Scientist: The starting design is an 81-residue minibinder against the FAD assembly factor SdhE from Caulobacterales.

Target: MTIDHDSRLRRLRFRAWHRGFREADLILGPFADNHAQTLTPEQLDRLEALLENPDREIYAWIVGQEATPEAFETDVLAMIRTFRFEAHAVRPIGDGA

Starting binder: SSDEEKARRTLNMYSRPFIRFIRRLLRRVEKDPDKKRYIGKLKLAIRTANVFIAQKLVSPELKKQLREVKEKLEKALEEAQ

A model of the two together, with the target as the first chain:
Amino acid sequence: MTIDHDSRLRRLRFRAWHRGFREADLILGPFADNHAQTLTPEQLDRLEALLENPDREIYAWIVGQEATPEAFETDVLAMIRTFRFEAHAVRPIGDGA
Amino acid sequence: SSDEEKARRTLNMYSRPFIRFIRRLLRRVEKDPDKKRYIGKLKLAIRTANVFIAQKLVSPELKKQLREVKEKLEKALEEAQ
Repeated sequence: MTIDHDSRLRRLRFRAWHRGFREADLILGPFADNHAQTLTPEQLDRLEALLENPDREIYAWIVGQEATPEAFETDVLAMIRTFRFEAHAVRPIGDGA
Repeated sequence: SSDEEKARRTLNMYSRPFIRFIRRLLRRVEKDPDKKRYIGKLKLAIRTANVFIAQKLVSPELKKQLREVKEKLEKALEEAQ
């Protein structure tokens, strides 16, 4: 079966929000809601591959708590980090974090 | 192709706010006497800058800016260590 683009985006947004790790959900969910529609099919492939990893690892790679495997040090991860930076740039709530 | 142009637009759209964030981070590091608290953020910023620089579709102008801020990040990291 072929999944059309809209169905792919809905599935991806659902997966990004329902991961069961609050800190990751609060980054990945809003990123997917705001930006997944701007991604190319190849960028969506990389995002989907990233989402197959455990939430704690994805979060640690986004915030720099652990080294990111080379396979996941991608343009999409850089975009997610930038998205998070923009949220903190408006409010320096994460002072020290 | 239209996919290539979309990827170029998206990458350039993210590169500019990333550069702005890095410049803000460097100003914070300059003002804070406790440089060691920024080592993790500086390393993460350098890794992320390298990813954007490696993207074929990021414009030469933005790559020049990314390399300039990366050099400053590397100097700040060296001073913090």

How does it sit?

Colleague: Two helices form the interface. On the first, binder K6 and T10 hydrogen-bond to the target backbone around T38, Y14 lies against target F31, H35, M79 and T82, and F18 and F21 meet target F85. On the second, binder L44, T48, V51 and F52 cover a patch including target V63, A78 and R81. All structures and changes in binding here come from computation, not measurement.

Scientist: What happens with F to V at position 21 and R to E at position 28 of the binder?

Colleague: That variant ranks far worse, with no reliable pose. Valine may be too short to replace the ring against target F85, though the charge reversal at 28, which has no stable contact in the baseline, could also matter.

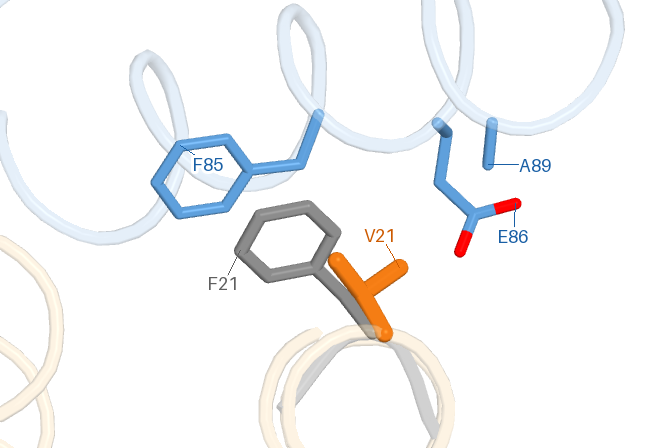
F to V at 21, overlaid on the earlier pose near target F85, E86 and A89, with the old side chain gray, the new orange and target residues blue. Throughout, dashed lines are the polar contacts of just the one model drawn; the discussion ignores those that don't recur across predictions.

Scientist: And F to H at 18 with R to N at 47?

Colleague: The predicted effect is strongly negative. Histidine still meets target F85, but asparagine loses the arginine's salt bridge to target E73 and hydrogen bond to the T68 backbone. Either lost reach or added polarity could be responsible.

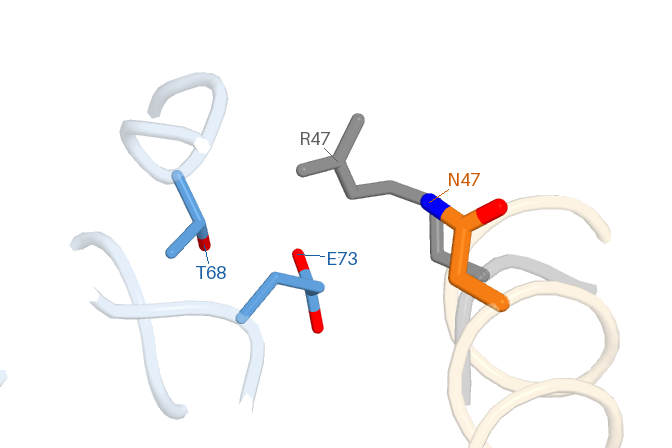
R to N at 47, with target T68 and E73.

Scientist: What about P to I at 17, F to L at 21 and V to A at 51?

Colleague: It underperforms in silico. The binder shifts: position 17 loses target E86, L21 touches F85 and E86, and A51 trades target E73, T74 and A78 for R81. Binder K6 also loses its backbone hydrogen bonds, so the disturbance spreads.

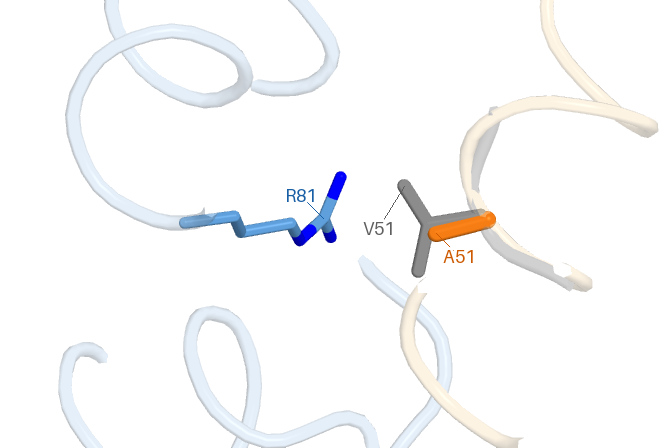
V to A at 51, with target R81 and the old binder overlaid on the new pose.

Scientist: Suppose we take K to R at 6, A to L at 7 and F to Y at 18.

Colleague: The result is far inferior by the score, and its placement is uncertain. Larger side chains at 6 and 7 might crowd the target around T38 and T40, while tyrosine adds a hydroxyl to a nonpolar contact with target F85.

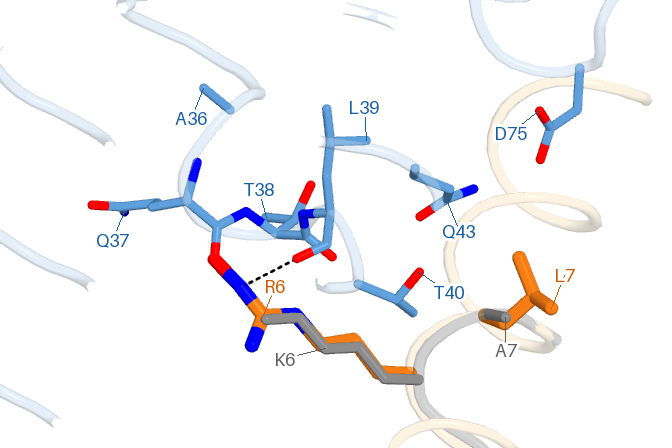
K to R at 6 and A to L at 7, with target Q37 through T40 and Q43.

Scientist: How about R to K at 24 and F to L at 52?

Colleague: They are predicted to be very harmful, leaving no trustworthy pose. In the baseline, R24 hydrogen-bonds to the target's A89 backbone and F52 rests on target A78. Keeping charge and hydrophobicity may not make up for changing shape.

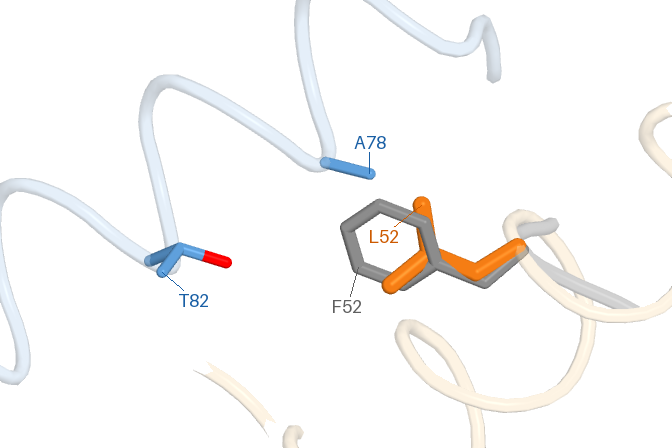
F to L at 52, with target A78 and T82.

Scientist: Take R to E at 47, V to N at 51 and F to V at 52.

Colleague: This ranks much worse, with no dependable model of the complex. Glutamate could repel target E73, the arginine's partner, while the other substitutions put a polar group and a smaller side chain over target A78.

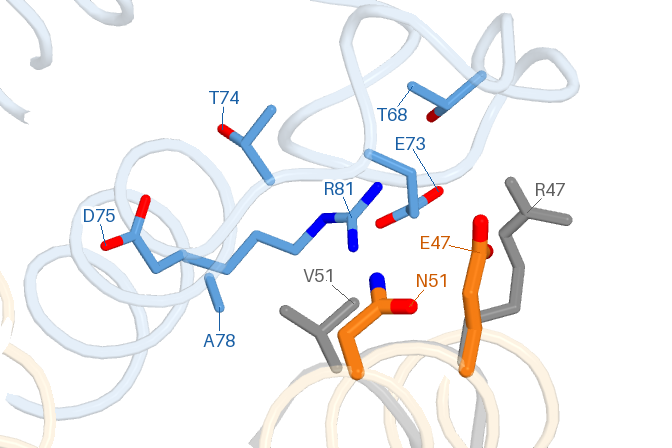
V to N at 51 and R to E at 47, overlaid on the earlier pose near target E73, T74, A78 and R81.

Scientist: What of D to T at 3, F to Y at 18 and F to N at 52?

Colleague: It underperforms badly in silico, without a convincing pose. Binder D3 touches only target P41, so I would sooner suspect the polar groups introduced where rings meet target F85 and A78.

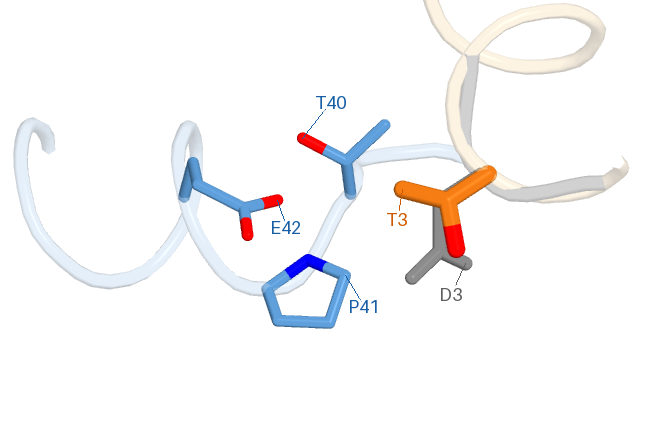
D to T at 3, with target T40, P41 and E42.

Scientist: And Y to F at 14, P to G at 17 and R to A at 28?

Colleague: That ranks far better and becomes the baseline. F14 keeps the packing against target F31, H35, M79 and T82 without the hydrogen bond to H35. G17 only grazes target T82 and E86, and A28 gains target I93. The pocket may prefer a nonpolar ring, or removing proline may relax the helix; their contributions cannot be separated.

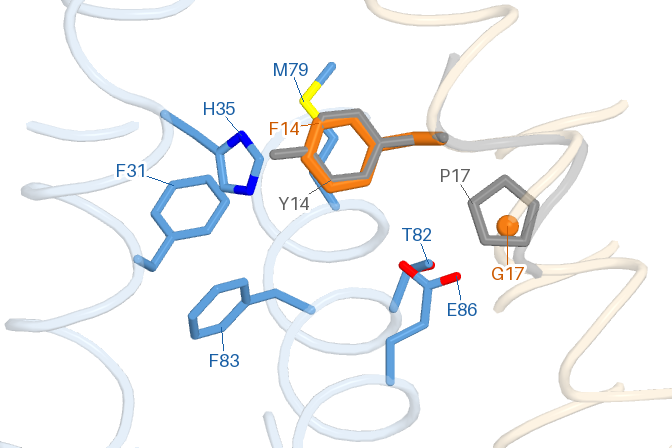
Y to F at 14 and P to G at 17, with target F31, H35, M79, T82 and E86.

Scientist: From there, what about K to F at 6 and R to K at 24?

Colleague: The predicted effect is negative. F6 loses the hydrogen bond to the target's Q37 backbone, and K24 loses the one to A89. Both remain only in light contact, suggesting that well-placed hydrogen-bond donors matter here.

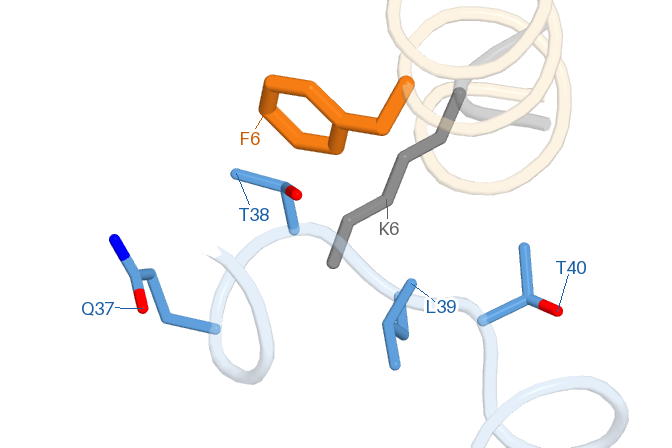
K to F at 6, with target Q37 through T40.

Scientist: How does F to L at 18 with K to L at 41 fare?

Colleague: It outperforms the baseline in silico, and both substitutions carry forward. L18 keeps the contact with target F85, and L41 joins it, whereas the lysine only brushes target I93. Surrounding that ring with nonpolar side chains plausibly helps, although binder V51 loses target T74.

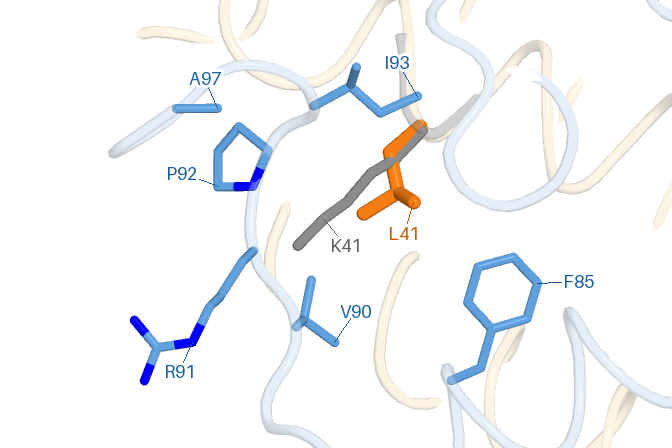
K to L at 41, with target F85, V90, P92 and I93.

Scientist: Consider F to L at 14, R to Q at 24 and L to Q at 44.

Colleague: The variant is far inferior by the score and has no reliable placement. It removes the ring from the target's F31 pocket and the arginine that now bonds to the H88 backbone. Glutamine at 44 may also suit the largely nonpolar contacts with target V63, G64, R81 and F85 poorly.

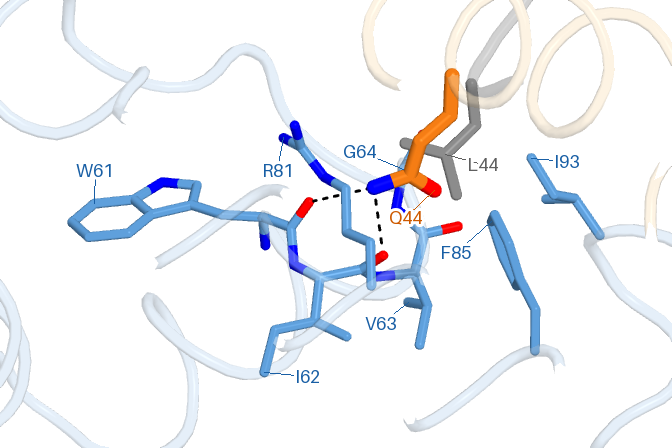
L to Q at 44, with target V63, G64, R81 and F85.

Scientist: What if F to L at 14 comes with R to Y at 24 and L to W at 41?

Colleague: That ranks much worse too, and the pose is uncertain. The same ring and arginine are gone, and tryptophan may be too bulky where leucine fits against target F85.

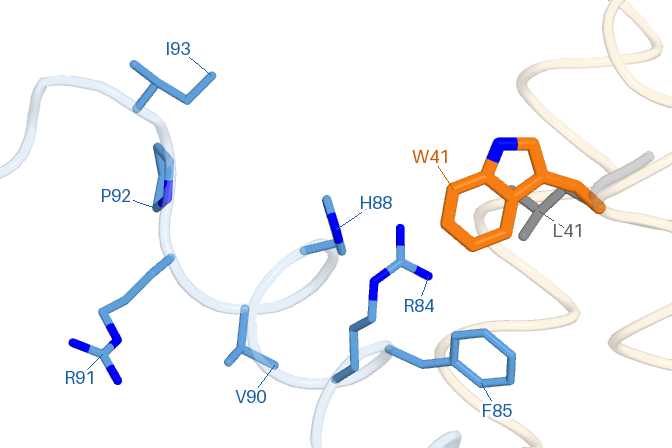
L to W at 41, with target F85, H88, V90 and P92.

Scientist: And F to L at 21, L to I at 44 and V to N at 51?

Colleague: The predicted effect is sharply negative. L21 loses target V90, I44 loses target G64 and F85, and binder R20 loses its salt bridge to target E86. N51 gains hydrogen bonds to the target's E73 and T74 backbone, but these apparently do not compensate.

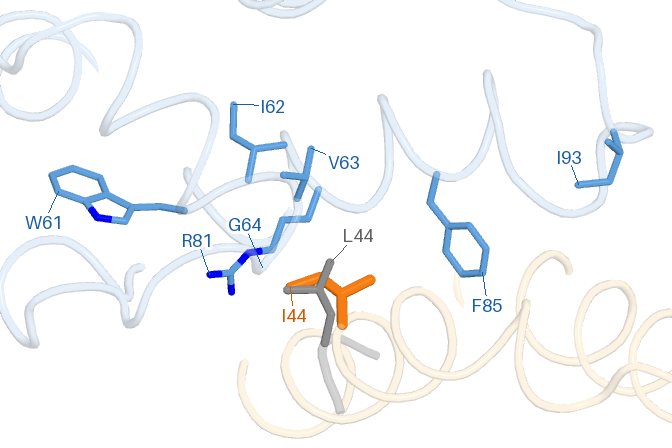
L to I at 44, with target V63, G64, R81 and F85.

Scientist: How about L to A at 11 and R to F at 24?

Colleague: They are predicted to be harmful. Alanine hardly reaches target M79, which leucine packs against, and phenylalanine cannot replace the hydrogen bond to the target's H88 backbone. Binder K6 also loses target Q37 and T38.

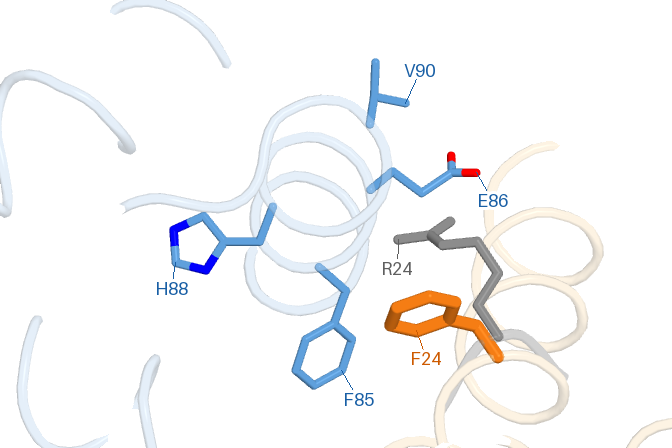
R to F at 24, with target F85, E86, H88 and V90.

Scientist: Take L to F at 11, F to L at 21 and L to F at 41.

Colleague: It underperforms by a wide margin in silico. F11 adds target D75 and F41 adds target P92, but L21 loses target V90, and binder L18 loses target F85. The new rings may displace useful packing.

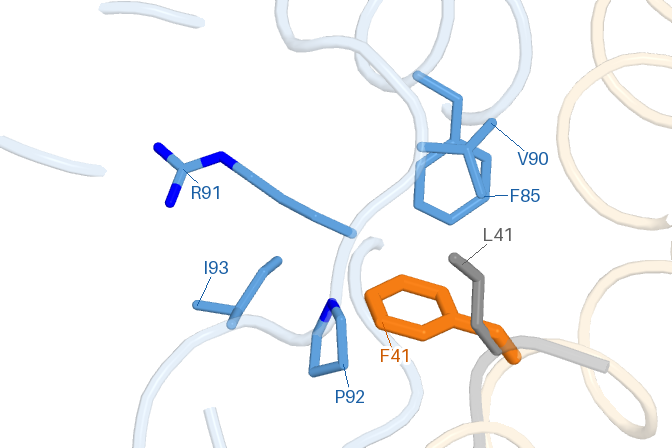
L to F at 41, with target F85, V90 and P92.

Scientist: What about F to M at 21, L to M at 25 and F to G at 52?

Colleague: The variant ranks far worse. M21 keeps target F85 but loses V90, and M25 grazes F85 instead of V90. Glycine gives up the packing on target A78 and M79 and may also loosen the helix.

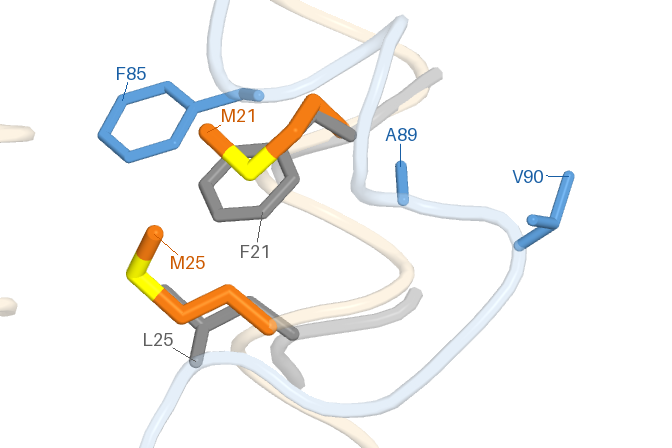
F to M at 21 and L to M at 25, with target F85, A89 and V90.

Scientist: And F to L at 21 with F to Y at 52?

Colleague: That is inferior by the score. Y52 hydrogen-bonds to target T82 and the A78 and M79 backbone, but no longer packs against M79. L21 again trades target V90 for E86, and binder K6 loses its backbone bonds. The new polar contacts seem not to repay these losses.

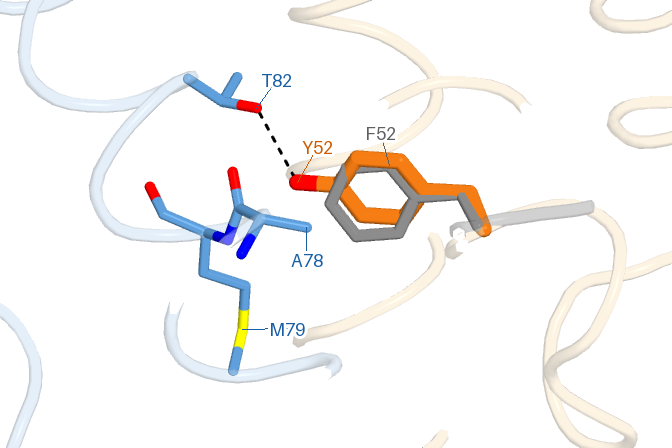
F to Y at 52, with target A78, M79 and T82.

Scientist: How do F to L at 14, R to E at 24 and F to M at 52 fare?

Colleague: They are predicted to be very harmful. L14 keeps target M79 and T82 but loses F31 and H35, and E24 loses the bond to the target's H88 backbone. M52 preserves the contacts with target A78 and M79, so I suspect the other two more.

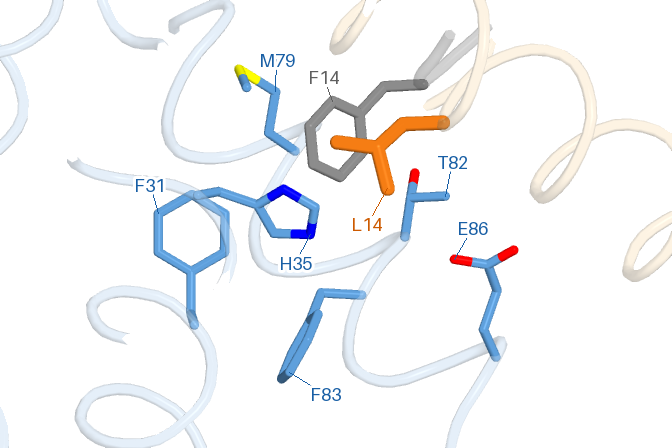
F to L at 14, with target F31, H35, M79 and T82.

Scientist: Which design comes out best overall?

Colleague: The one carrying F14, G17, L18, A28 and L41. It ranks far better than the start, with a confidently predicted interface.

Final binder: SSDEEKARRTLNMFSRGLIRFIRRLLRAVEKDPDKKRYIGLLKLAIRTANVFIAQKLVSPELKKQLREVKEKLEKALEEAQ

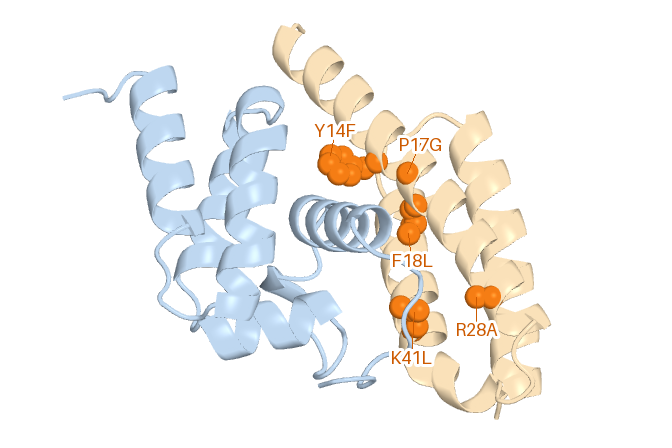
The final complex, with the target pale blue, the binder pale orange and side chains that differ from the start as orange spheres.

Scientist: So what does this target want from a binder?

Colleague: The predictions favor a nonpolar core: binder F14 against target F31, H35, M79 and T82; L18, F21, L41 and L44 around target F85; and L11, V51 and F52 along target A78 and M79. At the edges, they favor keeping binder K6 and R24 for backbone hydrogen bonds and R47 near target E73. They disfavor giving up phenylalanine at 14, 21 or 52, putting large rings at 41, or adding polar groups at 18, 44 or 51. Because the substitutions all come in groups, each single-position preference remains an inference.